# Designing a minibinder for an archaeal tyrosine phosphatase domain protein

Our target is an archaeal protein containing a tyrosine-specific protein phosphatase domain: MRIMTAGYALIPRFLPSVPTLVMRIYDSYPGSHNTADVELRESNLLTVCEYTFDDQDVDTLVQHYPETDLTSLAERHVLFTPDIAKTIIDDFREHYLLDGDVLVHCTLCVSRSPAVVMGLNDVFNLGWSTDKMMKKKASYNKMVYRMIRKVGGKY

Our starting binder is 66 residues long: MPKPKLLAELPNARVYQEYVEDDGEWRFVVTGIIKGDNGKEYTVRFVADNSEDVQRVMKDVVEEFN

In silico complex, binder last:
Amino acid sequence: MRIMTAGYALIPRFLPSVPTLVMRIYDSYPGSHNTADVELRESNLLTVCEYTFDDQDVDTLVQHYPETDLTSLAERHVLFTPDIAKTIIDDFREHYLLDGDVLVHCTLCVSRSPAVVMGLNDVFNLGWSTDKMMKKKASYNKMVYRMIRKVGGKY
Amino acid sequence: MPKPKLLAELPNARVYQEYVEDDGEWRFVVTGIIKGDNGKEYTVRFVADNSEDVQRVMKDVVEEFN
């Protein structure tokens, strides 16, 4: 089984060869690059799960700006939560196939989707190198990655 | 079924002309190649709209899977 992300320009061109779980991550707000504007090619091979959480890394933000107003941030954004992490993990467990693929994508596929890929790789022992993923996708959302690991029992 | 025609080969990607059943027509398909840590190669496929679009899709595939 392969777990991957791809840039938003590639997503509408994706041509599955095997049963594929697609995990789509939406922003809570409209923007110039929106997952909702990126159509998947229709296929009987696809199973689609959808999530909404913004690209905020509260842990890193507070580390660099200790006076961050967390109440105001949570009023303007949908933050990643343990409940969302659990839903992602449960959906993956329910829908992945050993001989299938998993495609995770978000708006730009540089932060949220790499973090989910790395987190699921670790939680389910998929056998890919998380260290290599981190080097390639260095801007991955560290809070999303760490929270998926914690909820999945990988600490 | 007609065989895919290989049009170009790069270390991390190949370009084919393939019959795509869902579209009912021949399409340009850029195939990205992912080398797993176990030494196995995995492929991922993307449709290009026309011969001019192939260069853009190929650049994106090489960047993503290099």

## The site

Let's begin with the binder's strand 4. It pairs with a target loop through backbone hydrogen bonds, from R45 to the target's L15 and from V47 to the target's R13. Between them, F46 rests against the target's L10, R13 and F14. The binder's helix runs past the target's L10 and R13 and ends near the target's K136 and K137.

Everything you will hear about structure and binding is computed, and none of it is measured. Each candidate is built on the best design so far, which we call the reference, and compared with it. Target residues are labelled as such, and all others belong to the binder.

## The strands and the helix

Our first candidate carries A8E, R27K and S51P. Think of these replacements as neutral for predicted binding. Positions 8 and 51 have no steady hold on the target, and lysine at 27 leaves a positive charge beside the target's R41, just as arginine does. E64 slips off the target's L10, apparently at little cost. We keep the starting design.

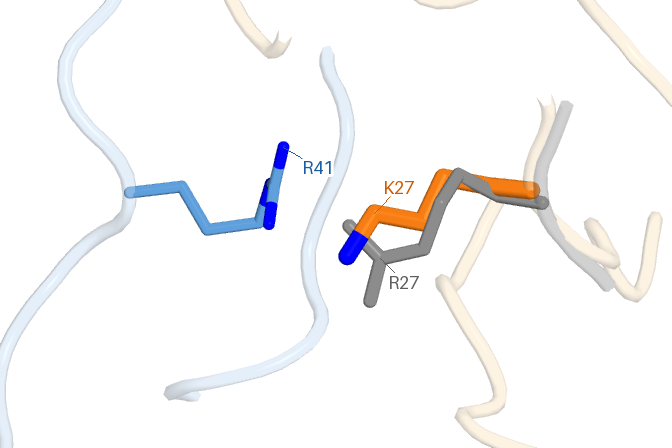
R27K near the target's R41, with the old side chain gray, the new one orange and target residues blue. Each close-up shows one of several predicted models, with close polar atoms joined by dashes; the text goes by what most predictions agree on, which may be fewer bonds.

Next come V57Q, D60Y and N66E. The verdict is greatly reduced binding in the model. In the reference, V57 lies against the target's R13, D60 lies against the target's L10, and N66 makes a backbone hydrogen bond with the target's K136. The candidate settles into no reliable position, so we have no new contacts to read. Larger side chains may crowd this face of the helix.

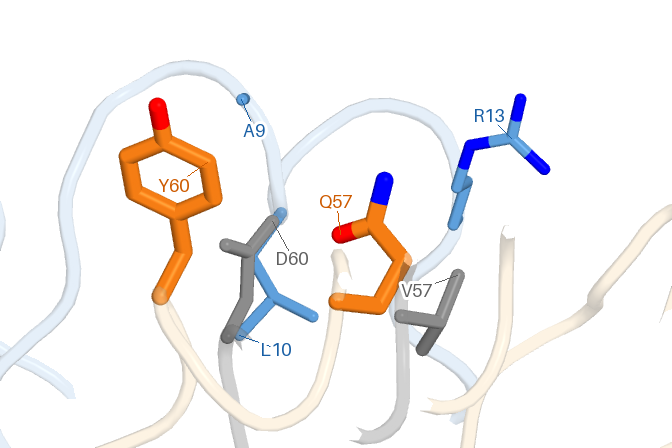
V57Q and D60Y with the target's A9, L10 and R13.

Under D23E, F46Y and V47A, predicted affinity goes down sharply. The loop residue at 23 loses its salt bridge to the target's R41, although D49 picks one up. Positions 46 and 47 keep their partners, but tyrosine brings a hydroxyl to a largely oily patch, and alanine offers less surface than valine. Any of these could contribute.

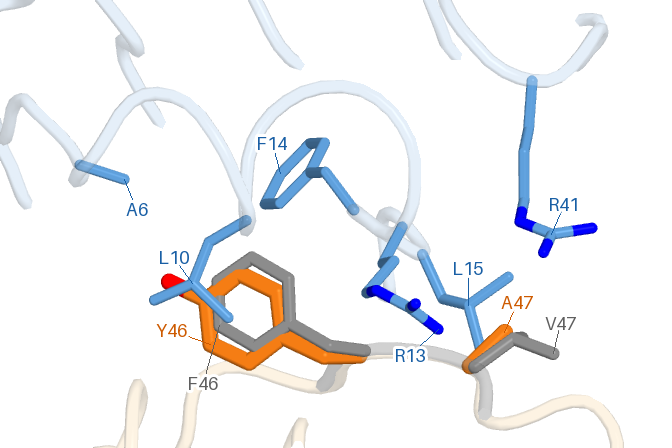
F46Y and V47A with the target's A6, L10, R13, F14, L15 and R41.

Now take R45F, V47A and E63D. Think of this set as a large downgrade to predicted binding. The backbone pairing survives, but phenylalanine merely leans on the target's S17, where arginine makes a hydrogen bond. A47 and D23 both lose touch with the target's R41. In the helix, D63 keeps the backbone bond to the target's K136.

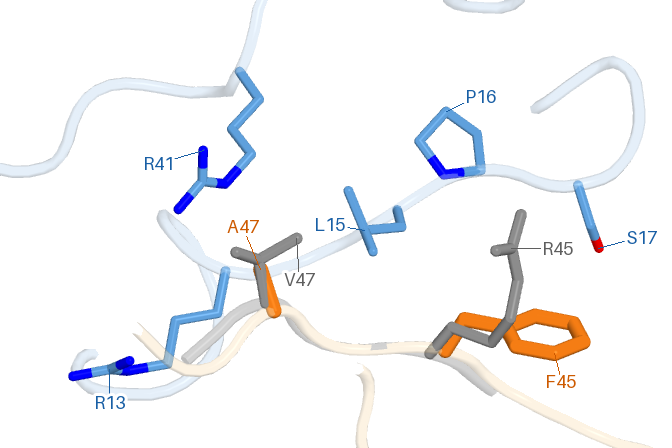
R45F and V47A with the target's R13, L15, P16, S17 and R41.

What about A13I, N38D and S51P? The verdict is improved binding, as predicted, and this candidate becomes the reference. None of these positions touches the target steadily, before or after, so the contacts offer no explanation. Isoleucine generally suits a strand such as strand 2, and proline can suit the start of a helix, so the binder's own fold may benefit. We cannot credit any one replacement.

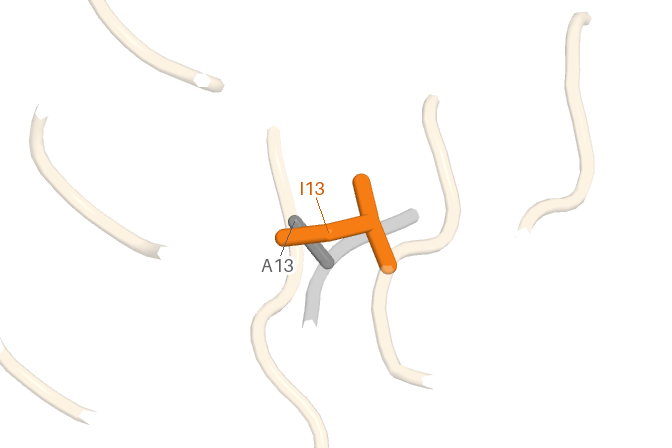
A13I, with no target residue close enough to be drawn.

Under G36P, F46Y and V47I, modelled affinity falls steeply. Proline on strand 3 meets the target's W128, which glycine only grazes, but neighboring D37 loses its hydrogen bond to the target's S129 backbone. V44 and F65 also lose packing, against the target's F14 and M4 respectively. Y46 and I47 keep their partners. The tyrosine hydroxyl is again a suspect, as is proline's restriction of the backbone.

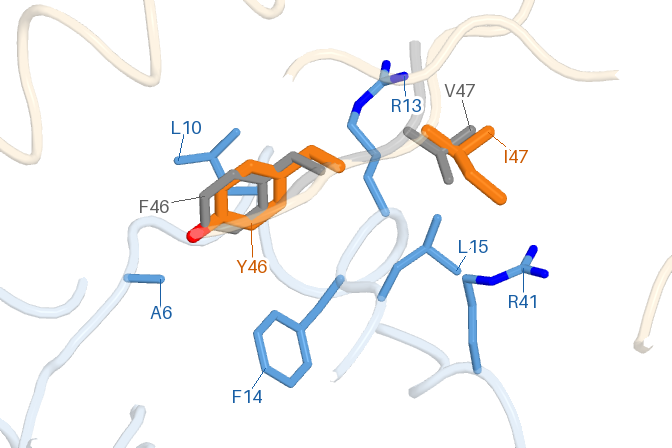
V47I and F46Y with the target's A6, L10, R13, F14, L15 and R41.

## Around the target's L15 and S17

Consider K3P, R45Y and R56I. Think of them as a major downgrade to computed binding. Positions 3 and 56 make no steady target contact in either design. Tyrosine at 45 keeps the backbone bond to the target's L15, but trades the hydrogen bond with the target's S17 for packing. D23 also gives up its salt bridge to the target's R41.

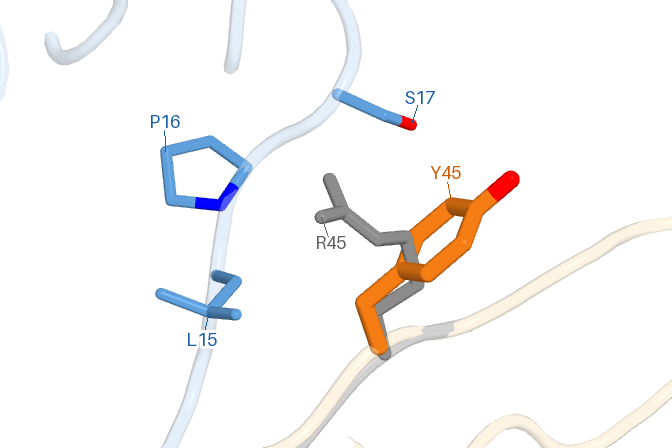
R45Y with the target's L15, P16 and S17.

The next candidate combines K3P, R27K and F28L. The verdict is improved predicted binding, so these join A13I, N38D and S51P in the reference. Positions 3 and 28 have no steady target contact, and K27 still sits near the target's like-charged R41. The changes appear elsewhere: D22 takes over from V20 and V29 against the target's L15, and N66 bonds through backbone with the target's K136. Meanwhile, D23 loses its salt bridge and R56 approaches the target's R13, another like charge. These mixed changes do not clearly explain the gain.

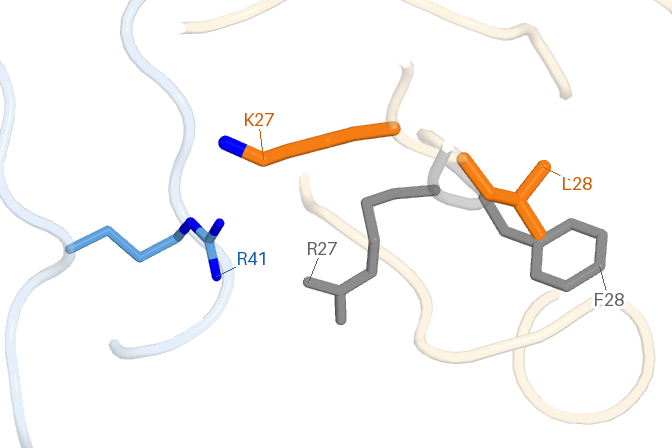
R27K and F28L with the target's R41.

Under I34V, R45Y and E63D, expected affinity drops a long way. The smaller valine on strand 3 only brushes the target's R2, where isoleucine sits against it, while D63 keeps its backbone bond. Y45 adds packing on the target's L15 and S17. Notice that in this reference R45 shows only its backbone bond, so a lost side-chain hydrogen bond cannot be the general explanation at this position.

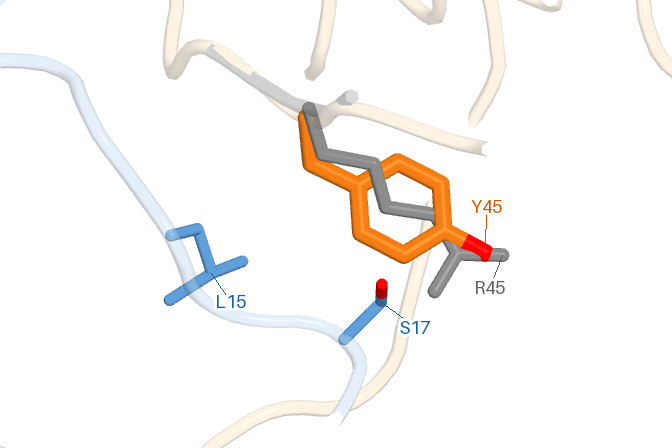
R45Y with the target's L15 and S17.

Then we have M1H, R45Y and R56I. Think of this combination as a severe downgrade to modelled binding. Position 1 stays clear of the target, and V44 shifts from the target's M4 to the target's F14. Isoleucine at 56 removes a positive charge near the target's R13, which ought to help, and Y45 again adds packing. Whatever these offer, it seems to be outweighed.

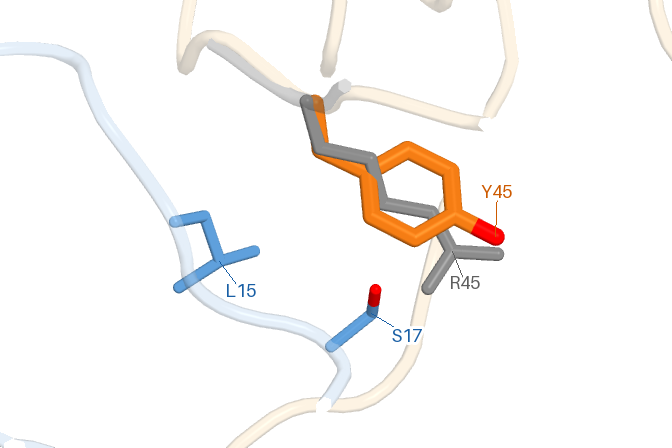
R45Y beside the target's L15 and S17.

For E21F, R45Y and E63A, the verdict is much weaker predicted binding. Position 21 makes no steady target contact, and alanine at 63 preserves the backbone bond to the target's K136. Y45 rests on the target's L15 and S17 as before. With different companions giving the same result, we can reasonably suspect position 45. Arginine's charge or flexibility may matter in a way the contacts do not show.

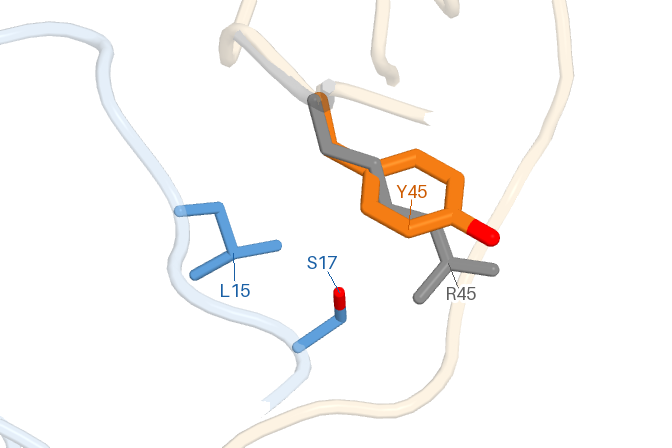
R45Y and the target's nearby L15 and S17.

## The target's N-terminal strand and the central patch

Under T43I, V44Y and F65H, computed affinity goes down heavily. On strand 4, position 43 moves from skimming the target's S17 and D101 to a backbone bond with the target's R2. Y44 reaches that arginine while keeping valine's contact with the target's M4. At the helix end, histidine gives up phenylalanine's packing on that methionine and takes over from E63 in bonding with the target's K136. Plausibly, the methionine prefers nonpolar neighbors.

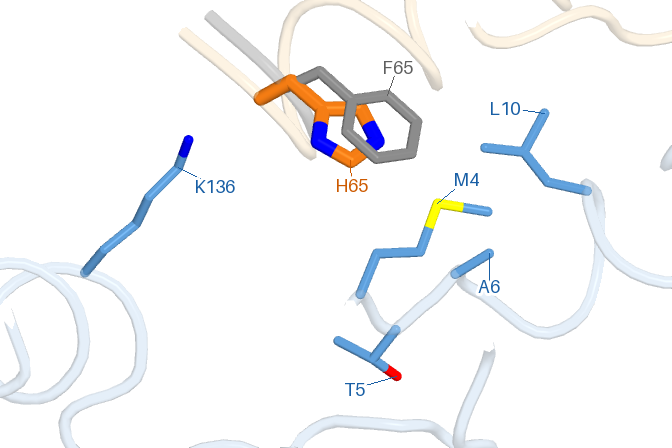
F65H with the target's M4, T5, A6, L10 and K136.

Here are R45W, F46E and N66F. Think of them as a large downgrade to predicted binding. The model cannot place this binder with confidence. Glutamate would put a charge where F46 meets the target's L10 and F14, a likely penalty even with the target's R13 nearby. The other replacements bring bulky rings to positions that bond through backbone.

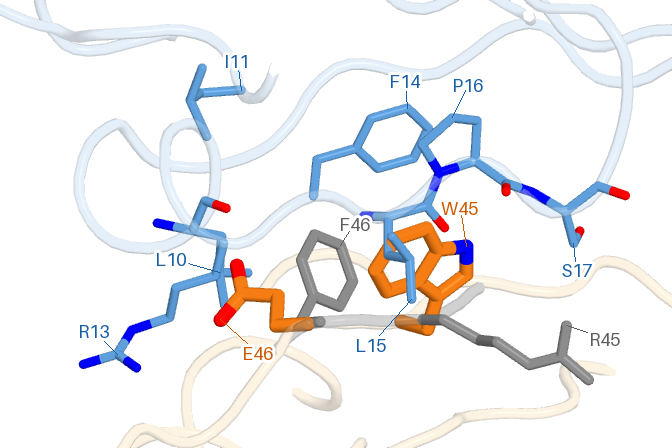
R45W and F46E laid onto the reference pose, with the target's L10, I11, R13, F14, L15, P16 and S17.

With D22E, I34D and T43D, the verdict is essentially unchanged binding in the model. E22 stays against the target's L15 and adds a salt bridge to the target's R41. D34 exchanges packing on the target's R2 for a salt bridge, and D43 turns a glancing contact with the target's S17 into a hydrogen bond. E63 loses its backbone bond. The acids suit these partners, but the cost of shedding water may cancel the benefit. The reference stays.

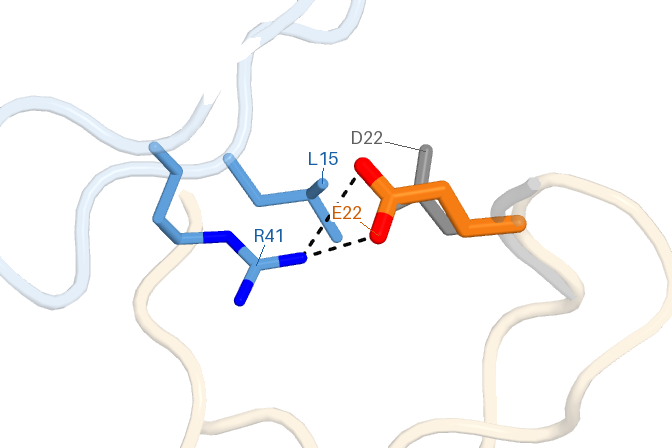
D22E with the target's L15 and R41.

Under D22V, R45I and E63Y, predicted affinity goes far down. I45 keeps the backbone pairing and adds packing on the target's L15, but V22 now hardly reaches that leucine. Y63 loses the bond to the target's K136. Further losses follow: D37 with the target's S129, Y42 with the target's W128, and E64 with the target's K137. This suggests a loosening across that side of the interface.

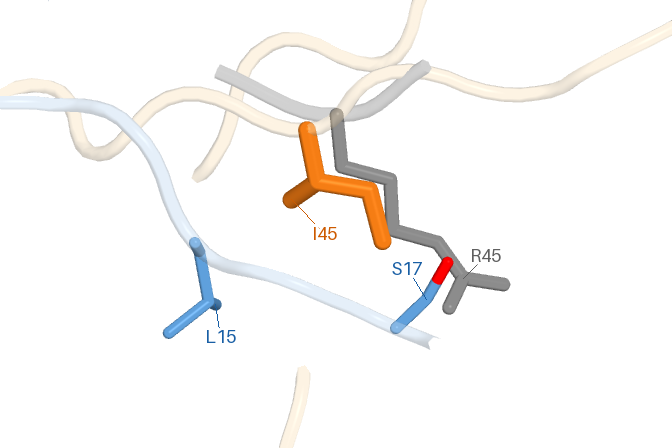
R45I with the target's L15 and S17.

Now consider R45V, F46Q and V61F. Think of these as a steep downgrade to expected binding. No dependable bound arrangement emerges. Glutamine is uncharged, but it still replaces the ring at 46 with a polar group. Valine removes the charge at 45, and phenylalanine may crowd position 61, where valine just grazes the target's L10.

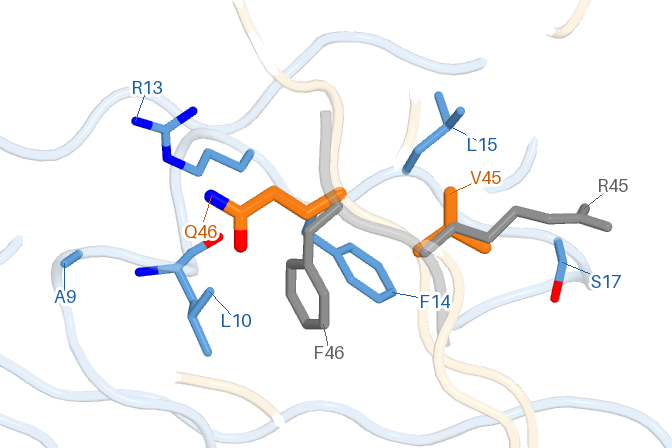
F46Q and R45V laid onto the reference pose, with the target's A9, L10, R13, F14, L15 and S17.

For F46D, V57I and F65L, the verdict is greatly reduced predicted binding. Again the binder's placement is uncertain. The replacements at 57 and 65 remain nonpolar, as their packing on the target's R13 and M4 would seem to require. That leaves the short, charged aspartate in the central patch as the likeliest cause, though it is not tested alone.

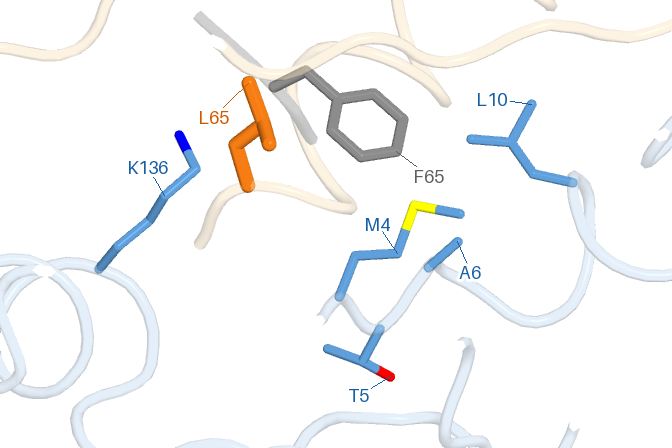
F65L laid onto the reference pose, with the target's M4, T5, A6, L10 and K136.

## What the target wants

The best design carries K3P, A13I, R27K, F28L, N38D and S51P, and is predicted to bind better than the start, with a confidently modelled interface: MPPPKLLAELPNIRVYQEYVEDDGEWKLVVTGIIKGDDGKEYTVRFVADNPEDVQRVMKDVVEEFN

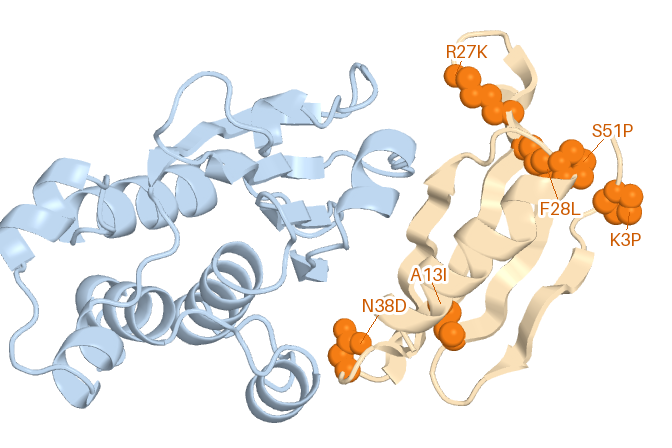
The final complex, with the target pale blue, the binder pale orange and side chains that differ from the start as orange spheres.

The predictions favor keeping strand 4 paired with the target's R13 and L15, with arginine at 45, phenylalanine at 46 and valine at 47. Every candidate that changes any of these fares far worse, though always with other replacements alongside. They argue against aromatic or branched nonpolar residues at 45, and against polar or acidic groups at 46.

Around that center, the models favor nonpolar V44 and F65 against the target's M4, V57 against the target's R13, and Y42 against the target's M1, R2 and W128. Acidic D37, D53 and E64 meet the target's K132, R13 and K137, respectively. Acids at 22, 34 and 43 are tolerated together, without a predicted gain.

The predicted gains come from sets of replacements that add no contacts of their own. So the advice from these models is to preserve the central side chains, explore the supporting fold, and avoid assuming that extra packing means tighter binding.